Student: The target is a DUF5615 domain-containing protein from the Terrabacteria group: MTRDNHEFTALYIKLYFDEDVSRKIMVNLRNRGYNVLHACEAEMLEKEDHEQLEFAIGQGRTVVTHNRDDFKELHKQYLDSERGHYGIIIAKRRRDNEIVIAKLLDLLNKVTASEIKSQLRYL

The starting design is a 91-residue minibinder: KSYKEMTLEELLADYAEVKTMYENAVTMHKNGIKRFARFIKRKKAAGLEGDEKTIADIAAIAGDIVGIKERAKQLKKDLKEIKAAIEEKLQ

This is the structural model for those sequences.
């Protein structure tokens, strides 16, 4: 079977959700064909934020998180030390997952993986 | 696992899964073409056409679009094979 993993690294964003982002959002995006990995699937639950970012970097994935302050600080530290990453998306925590899904879909449609590399974006 | 070893129920489930993957790949390809055009337009407007990173990104993005197109083609081939296997089980 040739249906398995493929590498698209310039146009199509690959996502990594930390543990605070709903698994229901991950499942919804994956069902739509997006490449999404969740911390629970990677056995990264309860890992520190810097470990989450480093794991995402090793996977070539853009981090999605609700944790604004810690990831904003991590982004600053990486920028200051001239270290790259594949992007960080800070999503405002919402009662309705559909709001987060809609905002993610809009970003994924407008922004390439190349454009989000080493960037911090807010939803 | 070969299609000959699969039950009709397994083949029907596989067909549905692969069909969803195919439709998503086709959509990704169509959207990828539109997004590539927008990327180029933005870089031209910013005066970055000759920028080394922009040129490298264009080549990489074009490769990704070719890749998703080839994935869609393979998934379509897989659907035909699964469908043929289903039809043999129904005879």
């Amino acid at each position: 079977m040739t249906r398995d993993n493929h590498e698209f690294t310039a146009l199509y964003i690959k996502l990594y959700f930390d543990e605070d982002v709903s698994r229901k959002i991950m499942v919804n995006l994956r069902n739509r064909g997006y490449n999404v990995l969740h911390a629970c699937e990677a056995e990264m639950l309860e890992k520190e934020d810097h470990e989450q970012l480093e794991f995402a970097i090793g996977q070539g994935r853009t981090v999605v998180t609700h944790n604004r302050d810690d990831f904003k600080e991590l982004h600053k530290q990486y920028l200051d030390s001239e270290r790259g990453h594949y992007g960080i998306i800070i999503a405002k925590r919402r009662r309705d997952n559909e709001i987060v899904i809609a905002k993610l879909l809009d970003l994924l449609n407008k922004v390439t993986a190349s454009e989000i590399k080493s960037q911090l974006r807010y939803l | 696992k070969s299609y000959k070893e699969m039950t009709l129920e397994e083949l029907l489930a596989d067909y549905a899964e692969v069909k969803t993957m195919y439709e998503n790949a086709v959509t990704m390809h169509k959207n990828g073409i539109k997004r590539f055009a927008r990327f180029i337009k933005r870089k031209k407007a910013a005066g970055l056409e000759g920028d080394e990173k922009t040129i490298a990104d264009i080549a990489a993005i074009a490769g990704d679009i070719v890749g998703i197109k080839e994935r869609a083609k393979q998934l379509k081939k897989d659907l035909k094979e699964i469908k043929a296997a289903i039809e043999e089980k129904l005879q």

Where do they meet?

Tutor: The binder's first helix runs past target R3, N31 to G33, Y12 and L108 to E115. Its second follows the target's N-terminal loop from R3 to Y12 and also reaches target S114. Every structure and outcome here is a computed prediction, with no binding measurements behind it.

Student: The first candidate is M28I/R35K/F39L/D64Q. Binder M28 touches target Y12, and binder F39 touches target E115. Binder R35 hydrogen-bonds to the target backbone at L11, L108, N109 and V111, as binder D64 does at T9 to L11. What happens?

Tutor: It comes out far behind the start in the prediction, with no reliable placement on the target. Disturbed backbone bonds may contribute, but no single replacement can be blamed.

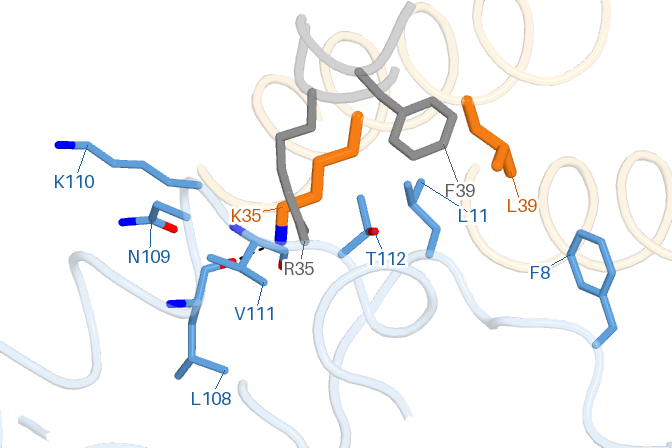
R35K and F39L near target L11 and L108 to T112, with old side chains gray, new ones orange and target residues blue. In every panel, a dashed line is a polar contact in that particular model; only those that persist from model to model count as bonds in the text.

Student: What about H29W? The histidine only grazes target Y12.

Tutor: It comes out behind. The tryptophan finds no lasting partner, and although other contacts form with target Y12 and A10, binder D57 loses its bond to target S114. The added bulk may shift the fit.

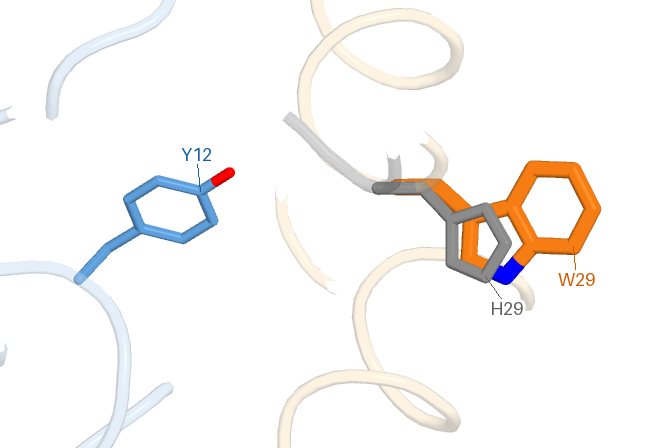
H29W beside target Y12.

Student: And R35S, replacing the arginine that bonds to the target backbone around L11 and N109?

Tutor: This comes out ahead in the prediction and becomes the current lead. Serine merely brushes target L11 and T112, and binder D57 loses its bond to target S114, so contacts don't explain the gain. Perhaps fitting a long, charged side chain here costs more than its bonds repay.

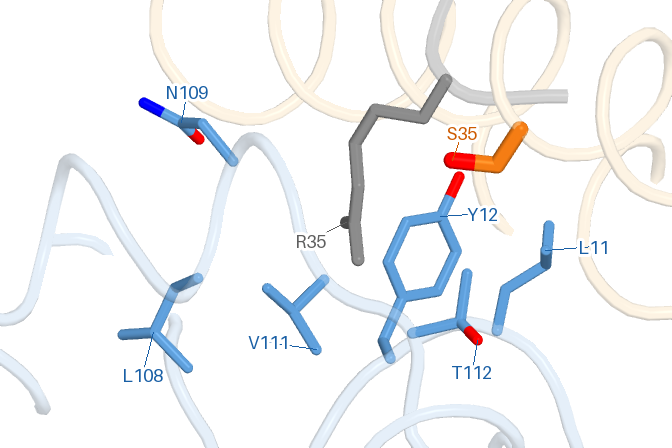
R35S near target L11, N109 and T112.

Student: In this lead, binder R71 forms a salt bridge with target D4 and bonds to the backbone of target G33. How does R71Q fare?

Tutor: It falls far behind, and its placement is uncertain. Glutamine is shorter and neutral, and this particular lead may depend on arginine's reach and charge.

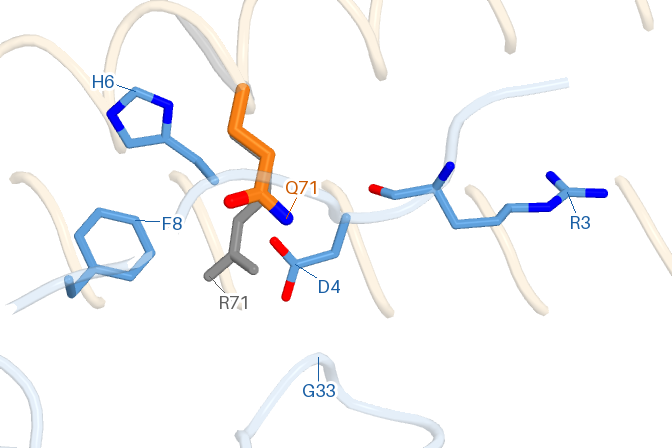
R71Q near target D4, H6 and G33.

Student: What if R71L replaces that same partner of target D4 and G33?

Tutor: The prediction puts it far behind too, without a dependable complex. A leucine side chain can supply neither polar interaction, which may be why.

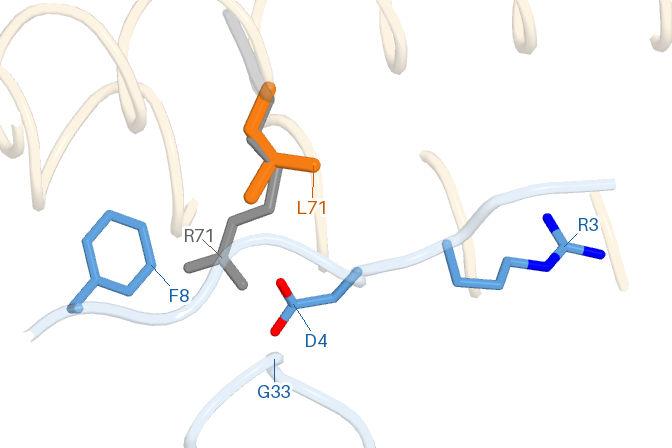
R71L near target D4, F8 and G33.

Student: And R71F, an aromatic ring in place of the bridge to target D4?

Tutor: It comes out far behind. The ring rests against target D4 and H6, but that apparently cannot substitute for arginine's polar contacts.

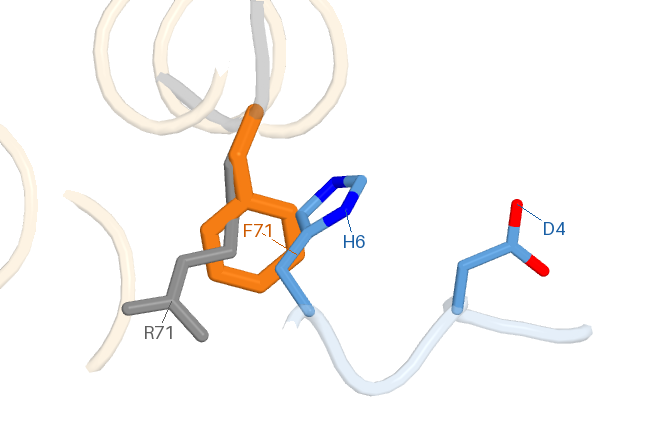
R71F beside target D4 and H6.

Student: R71M offers a flexible chain where arginine meets target D4 and G33. What follows?

Tutor: It also lands far behind, with no clear docking position. Flexibility alone seems insufficient, and the current lead keeps its arginine.

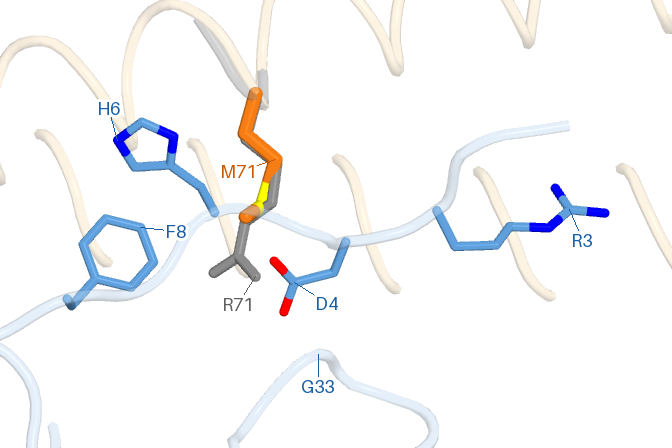
R71M near target R3, D4 and G33.

Student: Binder I68 lies against target F8 and Y12. What does I68L do?

Tutor: It comes out ahead, so the current lead is now R35S/I68L. Leucine keeps target F8 and leaves Y12, while binder I65 leaves target L11. The backbone of binder G32 now bonds to target Y12, binder R38 meets target K110, and binder D57 regains target S114. Moving the side chain's branch outward may let both helices settle differently.

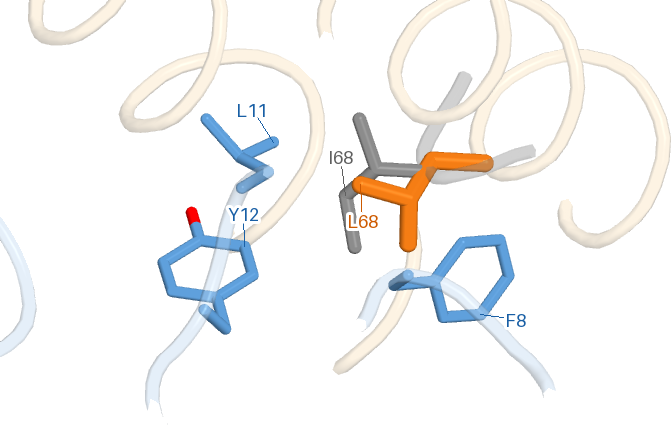
I68L near target F8, L11 and Y12.

Student: Binder R71 now just leans on target F8. How does R71Q do in this setting?

Tutor: It comes out about level and isn't kept. Glutamine hydrogen-bonds to target N5. With the bridge to target D4 already absent, there is probably less to lose, so a replacement's effect can depend on its surroundings.

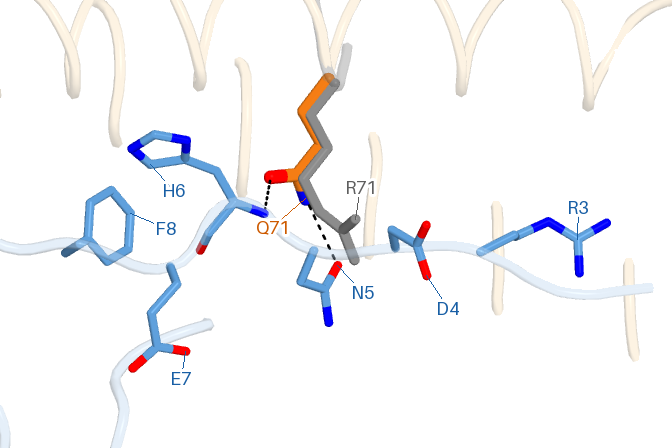
R71Q near target D4, N5 and F8.

Student: Next is F39I/R42K/I61L/L68F. Binder F39 and R42 meet target E115, the arginine also bonding to target K110's backbone. Binder I61 and L68 touch target A10 and F8, respectively.

Tutor: That candidate is far behind in the prediction, with no trustworthy arrangement. Lysine may fall short, or phenylalanine may crowd target F8, but the effects can't be separated.

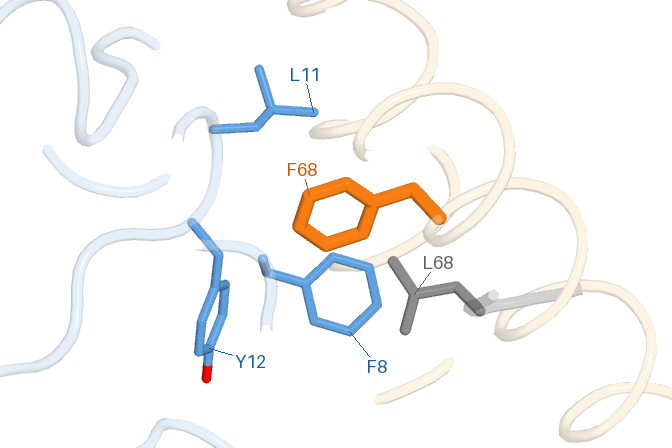
L68F near target F8, L11 and Y12.

Student: What about N31S/R38H/D64F/L68Q? In order, the old residues touch target N109, K110, the F8 to L11 stretch, and F8.

Tutor: It trails far behind and has no convincing placement. Phenylalanine cannot accept the backbone hydrogen bonds that aspartate does, which is one plausible cause among several.

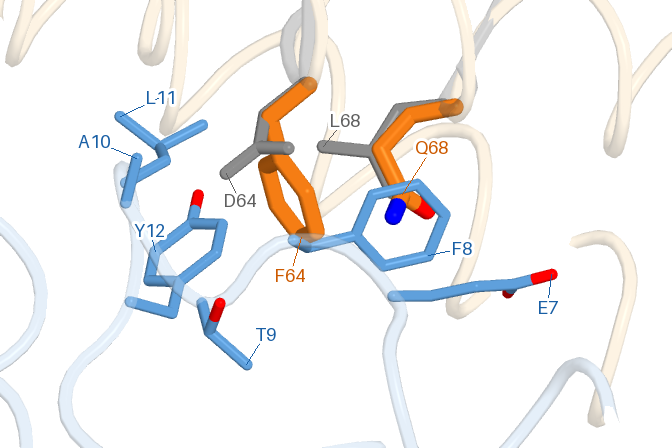
D64F and L68Q along target E7 to Y12.

Student: D64E alone lengthens the acid that holds the target backbone at T9, A10 and L11. How does it compare?

Tutor: It comes out far behind. Glutamate keeps the bonds to target A10 and L11 but loses the one to T9. Elsewhere, contacts form with target N109, T112 and L11, while others with S114 and F8 disappear. In this lead, the extra length seems to disturb the alignment.

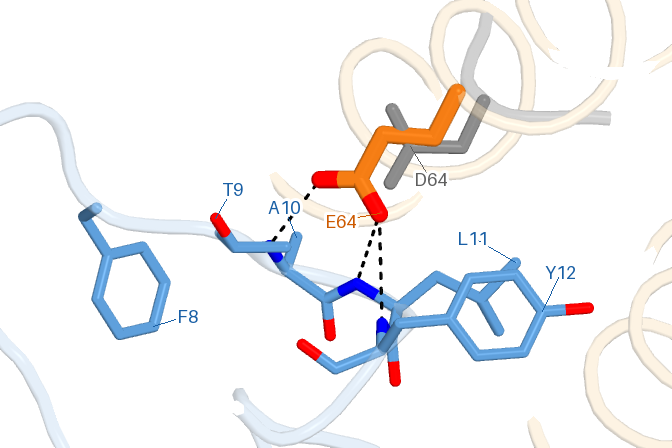
D64E beside target T9, A10 and L11.

Student: And D57E, where the aspartate hydrogen-bonds to target S114?

Tutor: The prediction is essentially unchanged, and the aspartate stays. Glutamate touches target S114 without the bond, and binder R71 picks up target N5. That bond alone seems to matter little.

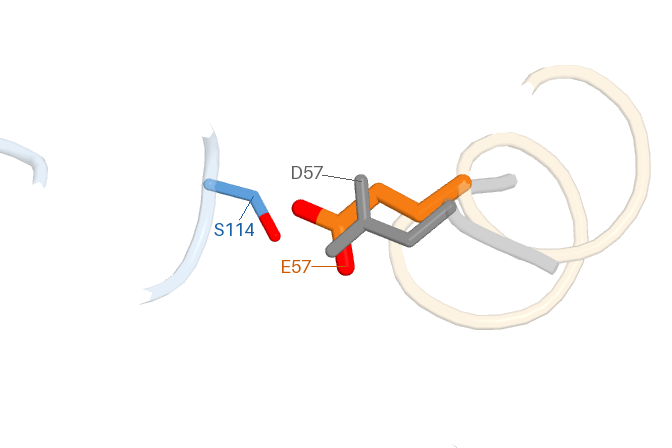
D57E beside target S114.

Student: Now S35L/E49D/D64E/G67A. Binder S35 skims target L11, N109, K110 and T112, and binder E49, in a loop, has no stable partner. Binder D64 holds the target backbone at T9 to L11, and binder G67 grazes target F8.

Tutor: This comes out ahead in the prediction, and all four replacements enter the current lead. Leucine nestles among target L11, Y12, K110, V111 and T112. Glutamate keeps the backbone bonds and adds one to the side chain of target T9. Binder D49 stays unengaged, binder A67 brushes target H6, and binder F39 and I65 gain target T112 and L11.

Leucine plausibly fills a largely nonpolar hollow, though its share isn't isolated. Since D64E alone falls far behind, its companions appear to accommodate or outweigh it.

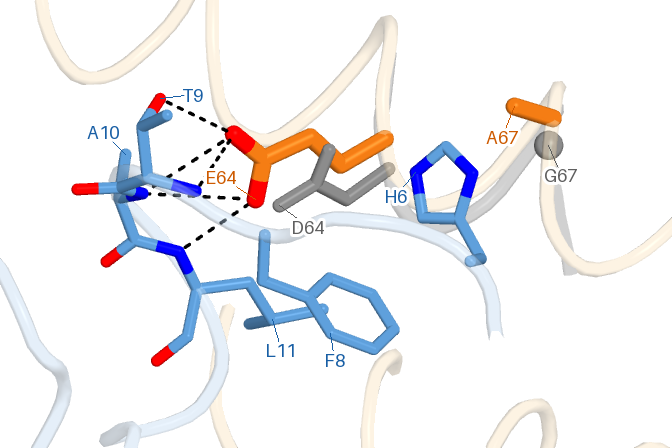
D64E and G67A near target H6 and F8 to L11.

Student: What of G32M/L35V/F39E/R42H? Binder G32 bonds to target Y12 and binder L35 occupies that hollow. Binder F39 touches target T112 and E115, while binder R42 holds target K110 and E115.

Tutor: It drops far behind, leaving no reliable contacts to read. Adding an acid near target E115 while removing its salt bridge could be unfavorable, as could bulk in place of glycine.

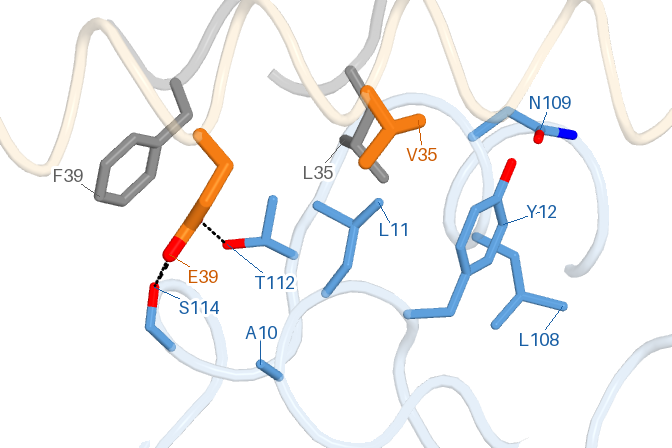
L35V and F39E near target L11, Y12 and T112.

Student: Binder D78 forms a salt bridge with target R3. What does D78M do?

Tutor: It finishes roughly even and isn't adopted. Methionine lies against target R3, and binder R38 loses its bond to target N109's backbone. Packing may offset the lost charge pair.

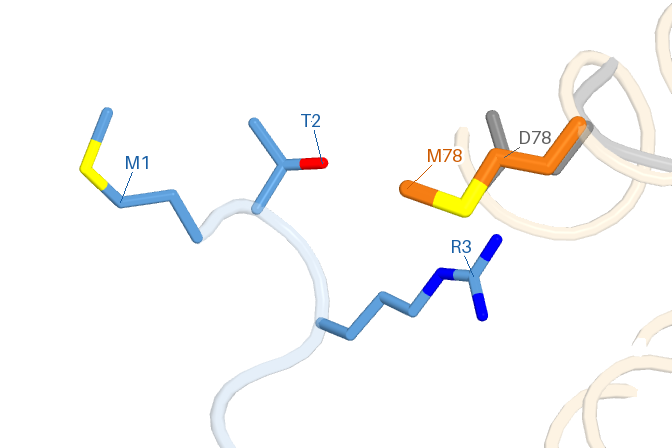
D78M near target M1, T2 and R3.

Student: Consider Y3W/M28V/L35V/F39Y. Binder Y3 meets target M1 and R3, and binder M28 covers target Y12, G33 and Y34. Binder L35 fills the hollow, with binder F39 against target T112 and E115.

Tutor: It comes out far behind. Tryptophan has no lasting contact, and binder D14, V18 and M21 all release target R3. Binder V28 loses target G33, binder V35 reaches only target L11 and N109, and binder Y39 keeps the old partners. The smaller side chains and the release of target R3 may both contribute.

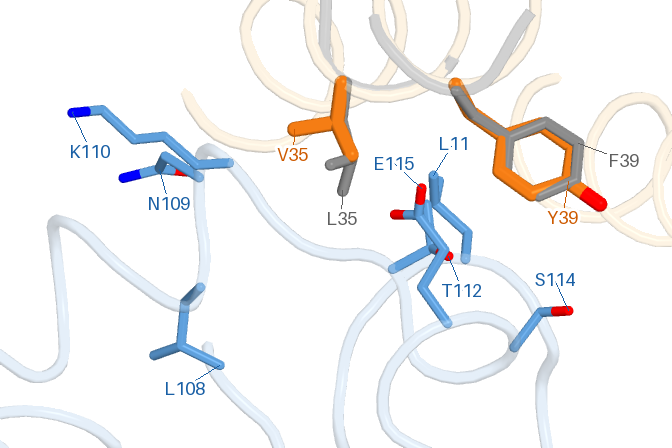
L35V and F39Y near target L11, N109, T112 and E115.

Student: And V18I, where valine rests against target R3?

Tutor: It is about level in the prediction, so valine stays. Isoleucine makes no consistent contact, and binder Y3 and D78 lose their polar links to target R3. Those particular links therefore seem dispensable.

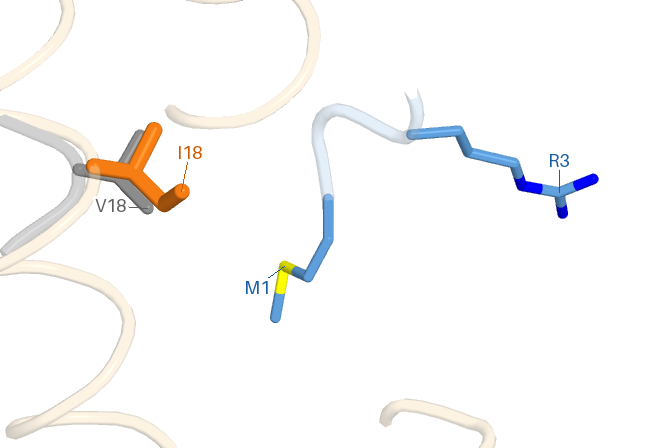
V18I near target M1 and R3.

Student: Which design is best overall?

Tutor: The one carrying R35L/E49D/D64E/G67A/I68L, which comes out far ahead of the start with a confidently predicted interface: KSYKEMTLEELLADYAEVKTMYENAVTMHKNGIKLFARFIKRKKAAGLDGDEKTIADIAAIAGEIVALKERAKQLKKDLKEIKAAIEEKLQ

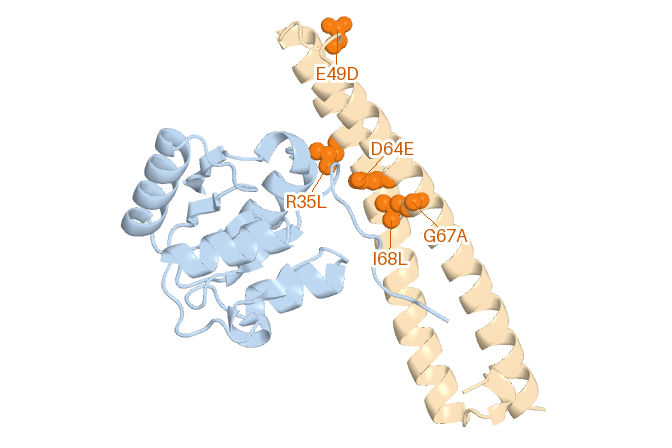
The final complex, with the target pale blue, the binder pale orange and side chains that differ from the start as orange spheres.

Student: So what does this target want from a binder?

Tutor: The predictions favor an acid at binder position 64 facing the target backbone at T9 to L11, with glutamate favored only alongside its companion replacements. They favor leucine at 68 against target F8 and, within that same combination, leucine at 35 between target L11 and T112. The best design also keeps binder M28 and G32 at target Y12, and binder F39 and R42 at target E115, though none is tested alone.

Arginine is the safer choice at binder position 71, especially where it bridges to target D4, while binder positions 18, 57 and 78 tolerate the replacements tried. The predictions argue against arginine at 35, tryptophan at 29, lengthening the acid at 64 by itself, and combinations that strip away that acid or shrink the leucine at 35.